Biochemist: The target is Ribonuclease VapC from Planctomycetota: MAIVIDASATLSWLFGEDDPGEWIENHLQAGRLIAPSLWQLEVAHAVLKKERQRHLTRQQADSFLGLLDALPIEIVPPPLRTLQQIAVVARPHQLSAYDATYLDLVIRRQAELLTLDQNLRDAARRLGIPLIEKST

The starting binder is a nanobody, numbered sequentially along its chain: QVQLVESGGGLVQPGGRLRLSCAASGFKGRVLVMQWYRQSPGTERELVAAILGSLGATDYGDSVKGRFTISRDNAKTTVYLEMNSLKPEDTATYYCSAYQRGKFYWGRGTQVTVSS

This is the structural model for those sequences.
């Protein structure tokens, strides 16, 4: 069964603010991770933000981007959808179109969801979508 | 106390090879990102190679790609740099670095000299 990972989980693991999450790494090692192409924009944005904030040098940011590119995550291109079809996915859950992209992929692939975003977690619970939880 | 200790530097002829090691100790929790940098006199420190976690995702500077290989032994928290086809331009002090919780840690460096 595939696991959809979002930017929040990826960035928490990479930057490790509290606990870099060995439990997340176990799922990365299983080789079942997928993400929408939006994930690429989100993780790149976050790394460049840290560079702009001087938490990373240009070289360090480039290194982190290269490492993220090397992760064993399948990037799934967006399906052909009208703008109205995108809104149908987002509205029932009060999600942004960006968050709805993740939920749509989870539904289309009958996947589990690995996210730290509370709005996505709440939507997944309402839909009975399996969430990857931190194991103790 | 966090410590990064490099070893394996030395003098080698052009076309030769060396293996650098960096032993990390004193870290609390996992060290996911480990890197090698180098610096020649009068230049800025440059990234040589990086490795991410136990997954082994890697990245390399353009000037060393295809010649150098970074690897790690997670059981010992040791990172390696296999340096092949060495050129005089590779002469530098090589530094190990680790990133954890928003902070970069540095070793004291090991000298690599490539000369006839």
């Amino acid at each position: 069964m595939a696991i959809v990972i979002d930017a929040s989980a990826t960035l928490s693991w990479l930057f490790g603010e509290d606990d870099p999450g060995e439990w997340i790494e176990n799922h990365l090692q299983a080789g079942r991770l997928i993400a929408p192409s939006l994930w690429q924009l989100e993780v790149a944005h976050a790394v460049l933000k840290k560079e702009r904030q001087r938490h990373l040098t240009r070289q360090q940011a480039d290194s982190f981007l290269g490492l993220l590119d090397a992760l064993p995550i399948e990037i799934v291109p967006p399906p052909l959808r009208t703008l109205q079809q995108i809104a149908v996915v987002a509205r029932p859950h009060q999600l942004s179109a960006y968050d709805a992209t993740y939920l749509d992929l989870v539904i289309r692939r009958q996947a589990e969801l690995l996210t730290l975003d509370q709005n996505l977690r709440d939507a997944a619970r309402r839909l009975g979508i399996p969430l990857i939880e931190k194991s103790t | 106390q966090v410590q990064l200790v490099e070893s394996g530097g030395g003098l080698v002829q052009p076309g030769g090879r060396l293996r650098l090691s960096c032993a990390a100790s004193g870290f609390k929790g996992r060290v996911l990102v480990m890197q090698w940098y180098r610096q020649s006199p009068g230049t800025e420190r440059e990234l040589v190679a990086a490795i991410l976690g136990s997954l082994g995702a890697t990245d390399y500077g353009d000037s060393v790609k295809g010649r150098f290989t970074i690897s790690r032994d997670n059981a010992k928290t040791t990172v390696y740099l296999e340096m092949n086809s060495l050129k005089p331009e590779d002469t530098a002090t090589y530094y190990c670095s680790a990133y954890q919780r928003g902070k970069f840690y540095w070793g004291r460096g090991t000298q690599v000299t490539v000369s006839s």

How does it sit?

Structural biologist: Every structure and outcome here is a prediction, with no measured affinity behind it. The nanobody covers a largely helical surface. Its CDR2 lies against target Trp13 and Leu67 and hydrogen-bonds to Glu25 and Gln29, while CDR3 sets aromatic rings against target Phe64. In CDR1, Arg30 forms salt bridges with target Glu22 and Glu25. This design is our first reference.

Biochemist: Is p.Tyr99Phe expected to keep, gain or lose binding?

Structural biologist: It is expected to lose binding. Either ring at this CDR3 position rests against target Phe15 and Phe64. Only the hydroxyl goes, and the contacts don't explain why that matters.

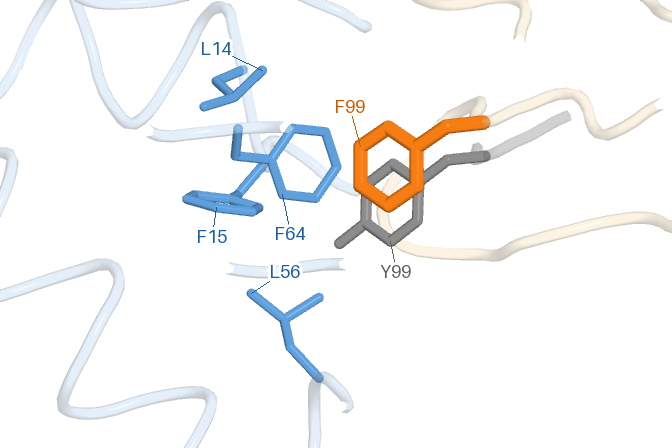
The p.Tyr99Phe edit, old side chain gray and new orange, with target Leu14, Phe15, Leu56 and Phe64 in blue. Each close-up shows one of several predicted models, with close polar atoms joined by dashes; the description keeps to bonds found in a majority of the models.

Biochemist: How does p.Ala57Ile compare with the reference?

Structural biologist: Its predicted affinity matches closely, so Ala57 stays. The larger CDR2 side chain keeps target Ala70 and reaches Leu71, but binder Leu52 loses Leu71. Framework hydrogen bonds to target Gln59 also shift from Arg45 and Leu47 to Glu44, so gains and losses may cancel.

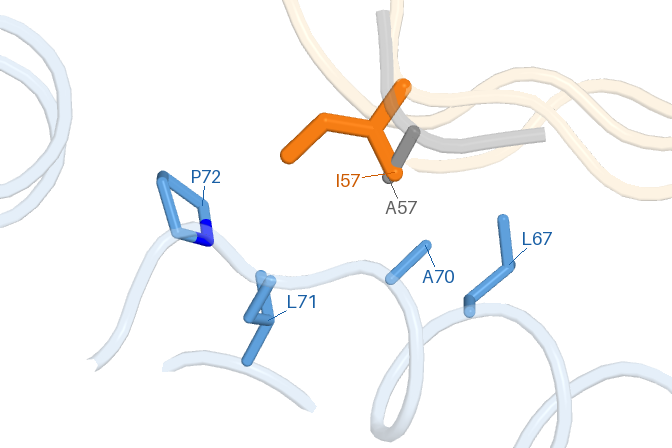
The p.Ala57Ile edit beside target Leu67, Ala70, Leu71 and Pro72.

Biochemist: Suppose someone swaps in p.Leu52Ile. Is that an upgrade?

Structural biologist: Yes, a predicted upgrade, and this candidate becomes the reference. In CDR2, Ile52 keeps target Trp13 and Leu67 while giving up Leu14 and Leu71. Binder Tyr99 trades contact with target Phe15 for a hydrogen bond to the Leu14 backbone, and binder Leu47 loses its bond to target Gln59. Branching nearer the backbone may let the loops settle more favourably.

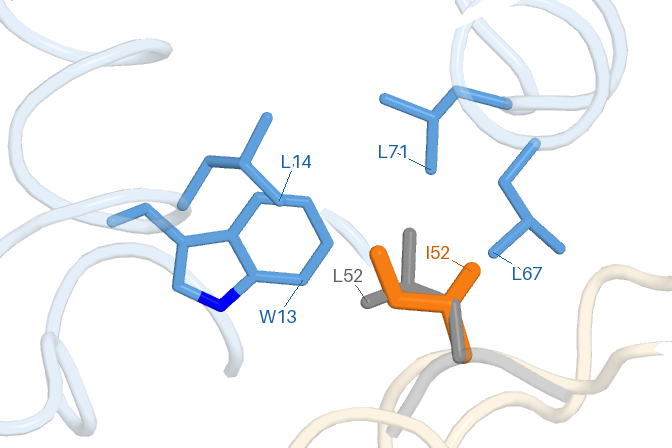
The p.Leu52Ile edit with target Trp13, Leu14, Leu67 and Leu71.

Biochemist: With p.Leu32Lys, does the binder become more or less sticky?

Structural biologist: Less sticky, as modelled. In the reference, Leu32 of CDR1 lies against target Trp13 and Leu14. Lysine keeps both and adds hydrogen bonds to the target backbone at Trp13 and Pro20. Those may not repay the cost of stripping water from a charge in greasy surroundings.

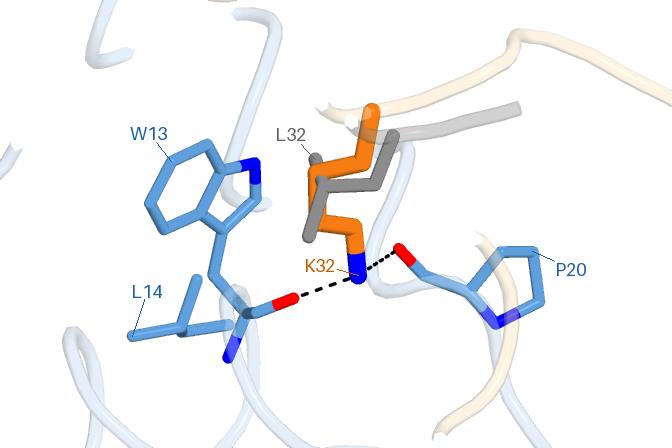
The p.Leu32Lys edit near target Trp13, Leu14 and Pro20.

Biochemist: What is your verdict on p.Ser54Gly?

Structural biologist: Unfavourable; computed binding goes down. Ser54 in CDR2 hydrogen-bonds to target Glu25 and Gln29 through its hydroxyl, and to Glu25 through its backbone. Glycine reaches both by backbone alone. Losing the hydroxyl, and perhaps loosening the loop, could account for the drop.

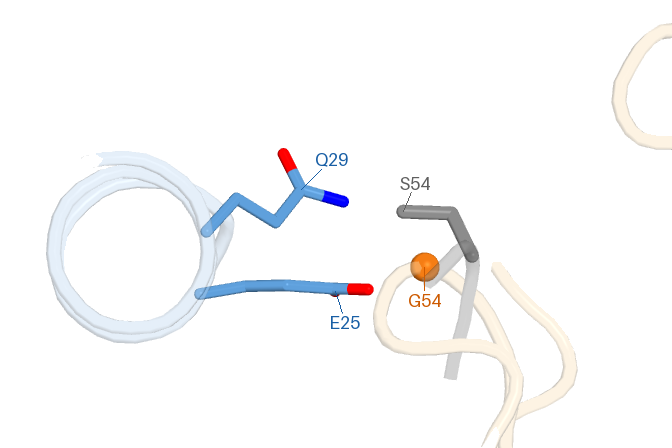
The p.Ser54Gly edit with target Glu25 and Gln29.

Biochemist: Should I be hopeful or worried about p.Phe104Leu?

Structural biologist: Worried; binding is predicted to worsen greatly. Phe104 in CDR3 nestles against target Leu56, Gln60 and Phe64. The leucine candidate has no reliable placement, so its contacts are unknown, but a smaller, nonaromatic side chain probably cannot replace that broad ring.

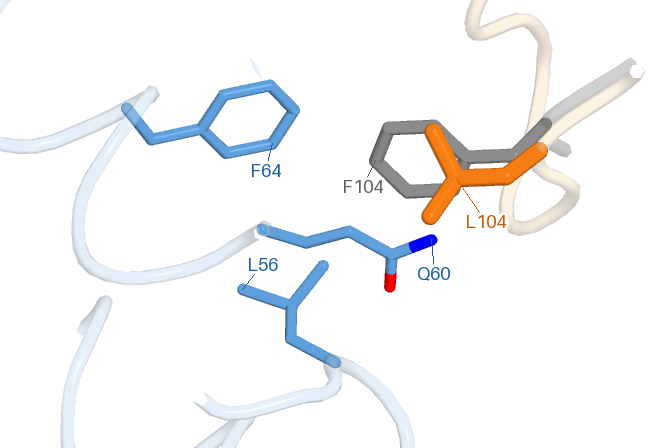
The p.Phe104Leu variant laid onto the earlier design's pose, with target Leu56, Gln60 and Phe64.

Biochemist: Would p.Asp59Ser keep, gain or lose binding?

Structural biologist: It is expected to keep it, and the reference stands. Asp59 in CDR2 touches target Gly66. Serine also reaches Leu67, while binder Arg30 stops resting against target Glu22. Simply removing the charge seems to offer little.

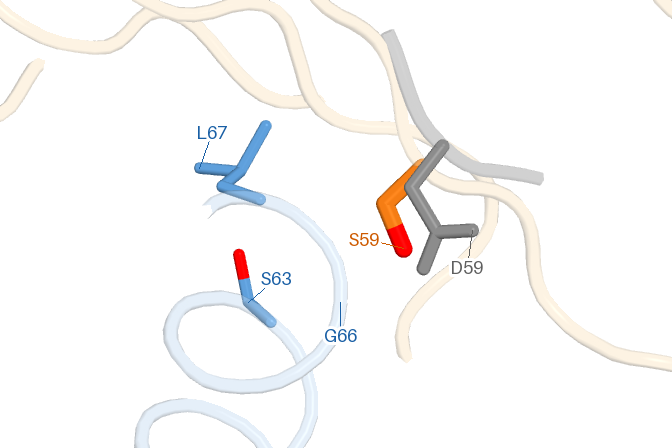
The p.Asp59Ser edit beside target Ser63, Gly66 and Leu67.

Biochemist: Where does p.Ile52Tyr stand against the reference?

Structural biologist: Far short of it in predicted affinity. Ile52 fits against target Trp13 and Leu67, whereas tyrosine yields no trustworthy arrangement of the complex. Its long, rigid ring may be too bulky for that space.

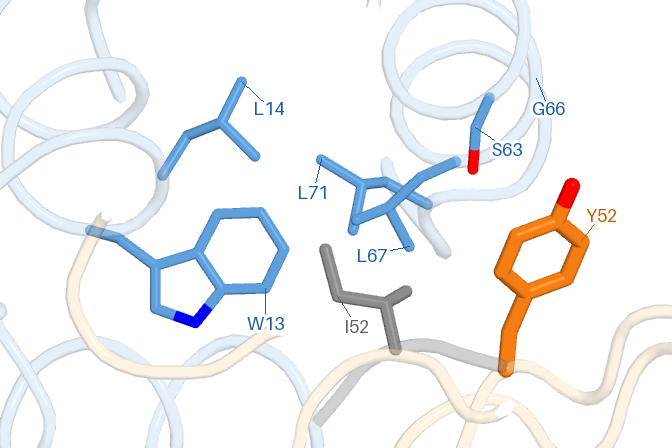
The p.Ile52Tyr edit among target Trp13, Leu14, Leu67 and Leu71.

Biochemist: Would swapping in p.Tyr99Trp be an upgrade?

Structural biologist: No, the prediction is more of a wash, so Tyr99 stays. Tryptophan keeps target Phe64 and the hydrogen bond to the Leu14 backbone, adding contact with Phe15 and Leu56. Tyrosine and tryptophan can both donate a hydrogen bond, unlike phenylalanine, which may matter more than ring size. However, phenylalanine falls short in a design that doesn't show this bond.

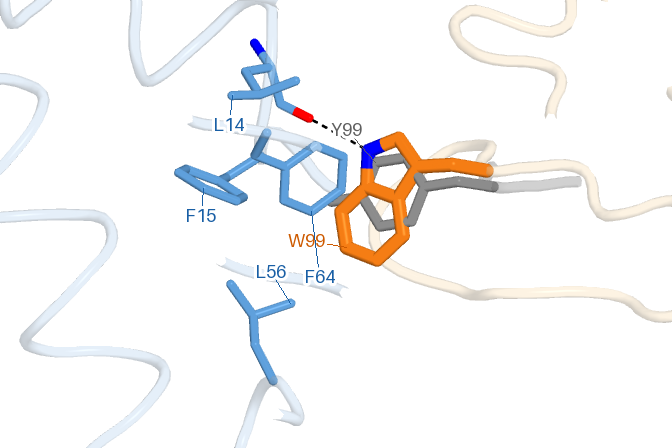
The p.Tyr99Trp edit with target Leu14, Phe15, Leu56 and Phe64.

Biochemist: Does p.Leu55Tyr change how sticky the binder is?

Structural biologist: No, it is modelled as about equally sticky, and isn't carried forward. Leu55 in CDR2 meets target Leu28, Gln29 and Pro72. Tyrosine loses Leu28 but keeps the others, where its ring may supply comparable surface.

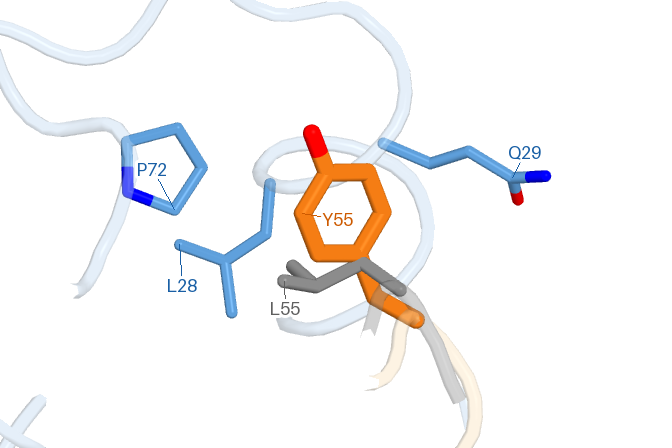
The p.Leu55Tyr edit near target Leu28, Gln29 and Pro72.

Biochemist: How do you judge p.Ile51Pro?

Structural biologist: Strongly unfavourable; predicted binding falls sharply. Ile51 only grazes target Leu67, yet the proline candidate cannot be placed with confidence. Proline restricts the backbone and removes its amide hydrogen, so it may distort CDR2 right beside Ile52.

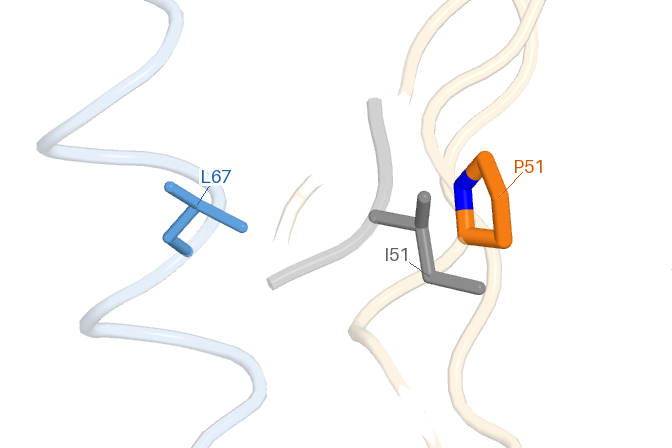
The p.Ile51Pro edit beside target Leu67.

Biochemist: Is p.Ser54His cause for hope or concern?

Structural biologist: Concern; binding is predicted to worsen. Histidine leans on target Glu25 and Gln29, with a backbone bond to Gln29, but serine's side-chain bonds disappear. Binder Leu55 gains target Trp13, and binder Ala57 loses target Leu71. As with glycine, the missing hydroxyl is a plausible cause.

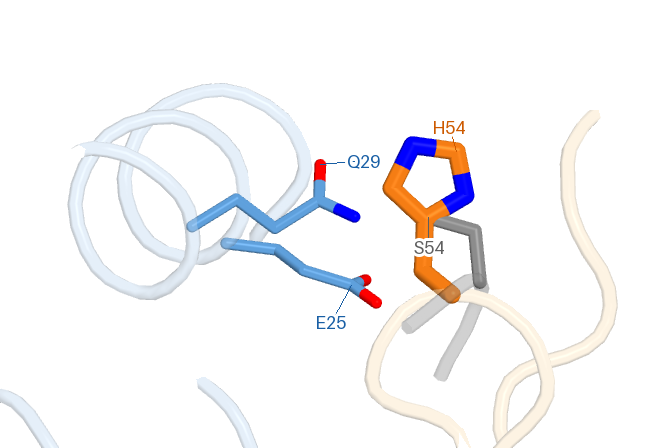
The p.Ser54His edit with target Glu25 and Gln29.

Biochemist: Do you expect p.Ile52Thr to keep, gain or lose binding?

Structural biologist: I expect it to lose binding. Threonine still meets target Trp13 and Leu67, and again binder Leu55 picks up Trp13 while binder Ala57 leaves target Leu71. Threonine branches like isoleucine but is shorter, so it may fill the space less well.

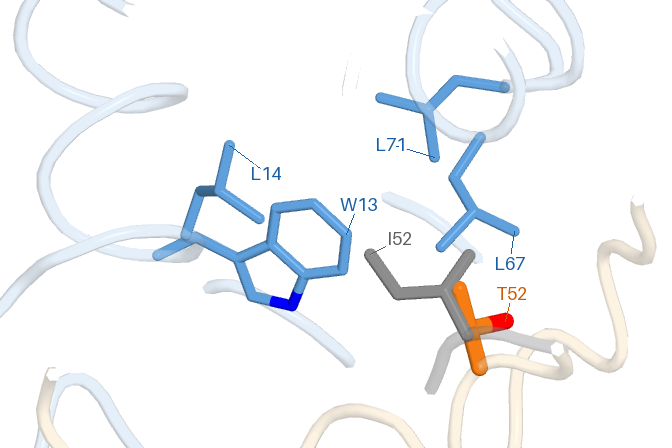
The p.Ile52Thr edit among target Trp13, Leu14, Leu67 and Leu71.

Biochemist: How does p.Phe104Val measure up to the reference?

Structural biologist: Its computed affinity falls far short. Valine retains target Gln60 but loses Leu56 and Phe64, and binder Tyr99 regaining target Phe15 doesn't compensate. Together with the leucine candidate, this suggests that the hydrophobic patch needs the ring's reach and flat face.

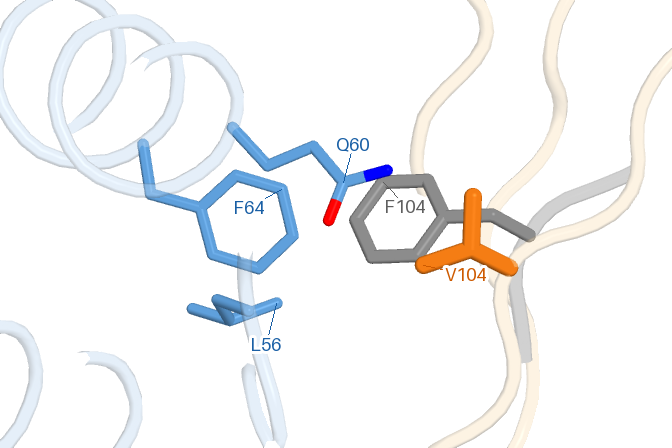
The p.Phe104Val edit with target Leu56, Gln60 and Phe64.

Biochemist: Suppose p.Asp59Met goes in. Is that an upgrade?

Structural biologist: Yes, a predicted upgrade, and it joins Ile52 in the reference. Where aspartate touches only target Gly66, methionine lies along the helix against Ser63, Gly66 and Leu67. Since serine makes little difference, the benefit probably comes from the long nonpolar chain more than from losing the charge.

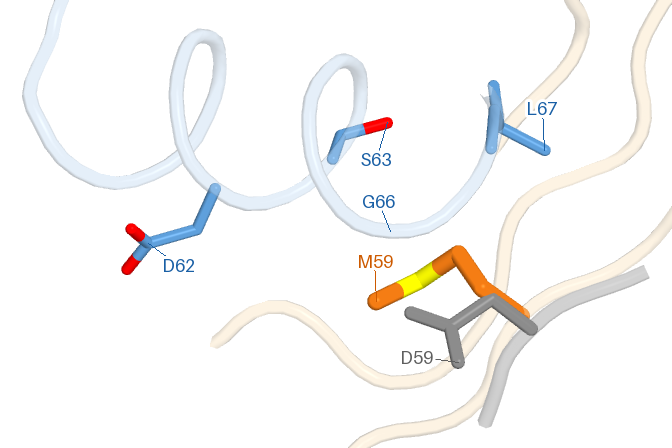
The p.Asp59Met edit beside target Asp62, Ser63, Gly66 and Leu67.

Biochemist: Is the binder more or less sticky with p.Arg101Lys?

Structural biologist: About equally sticky by prediction, so Arg101 stays. Both side chains at this CDR3 position rest against Glu17 in a target loop. Both are long and positive, which may make them interchangeable beside an acid.

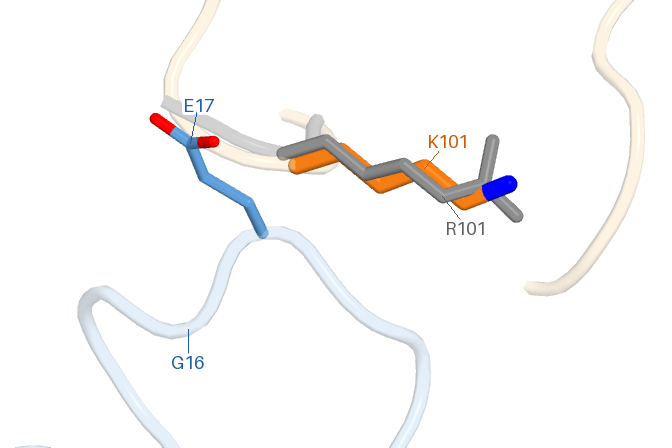
The p.Arg101Lys edit near target Gly16 and Glu17.

Biochemist: What verdict does p.Ile52Glu get?

Structural biologist: Neutral; computed binding is flat, and Ile52 stays. Glutamate keeps target Trp13 and Leu67 and adds Leu71. Binder Ser54 gains packing and a hydrogen bond with target Trp13 but loses its backbone bond to Glu25, against which binder Arg30 now rests. A charge is surprising here; glutamate's flexible carbon stem and these rearrangements may offset its cost.

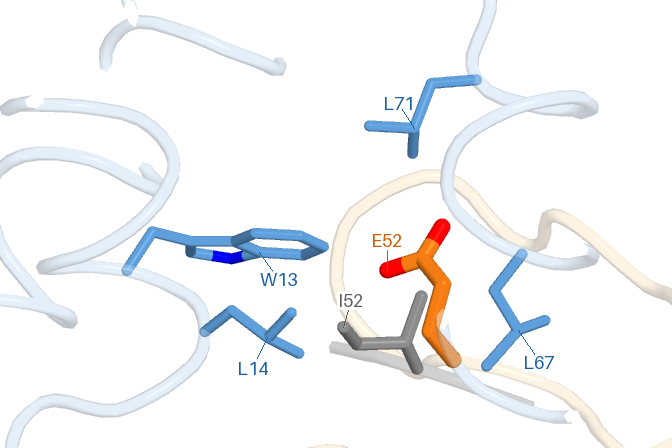
The p.Ile52Glu edit among target Trp13, Leu14, Leu67 and Leu71.

Biochemist: Which design comes out best overall?

Structural biologist: The one carrying p.Leu52Ile + p.Asp59Met, which has a confidently modelled interface and is predicted to bind better than the start: QVQLVESGGGLVQPGGRLRLSCAASGFKGRVLVMQWYRQSPGTERELVAAIIGSLGATMYGDSVKGRFTISRDNAKTTVYLEMNSLKPEDTATYYCSAYQRGKFYWGRGTQVTVSS

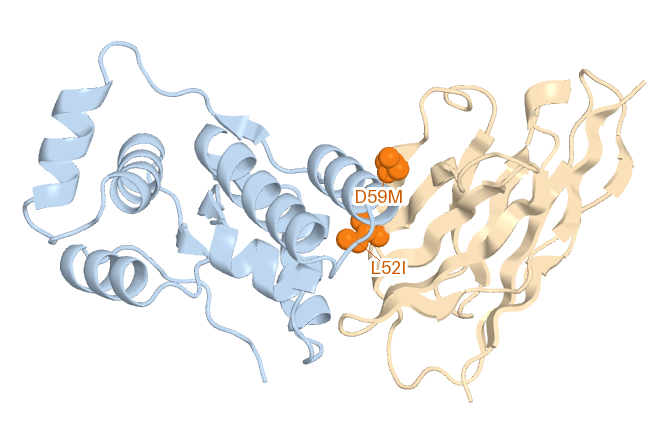
The whole final complex, target pale blue and binder pale orange, with side chains that differ from the start as orange spheres.

Biochemist: So what does this target want from a binder?

Structural biologist: The predictions favour well-fitted hydrophobic cover over target Trp13, Phe64 and Leu67. On the binder, that means Phe104's ring, a medium-sized side chain such as isoleucine at 52, a long nonpolar one such as methionine at 59, and leucine at 32. They also favour Ser54's small hydroxyl facing target Glu25, and an aromatic hydrogen-bond donor at 99 near the backbone of target Leu14.

Binder positions 55, 57 and 101 tolerate the edits tried, without gain. The predictions argue against smaller aliphatic residues at 104, tyrosine or threonine at 52, proline at 51, lysine at 32 and losing the hydroxyl at 54. Extra contacts alone don't reliably improve predicted binding here; shape and chemistry seem to count for more.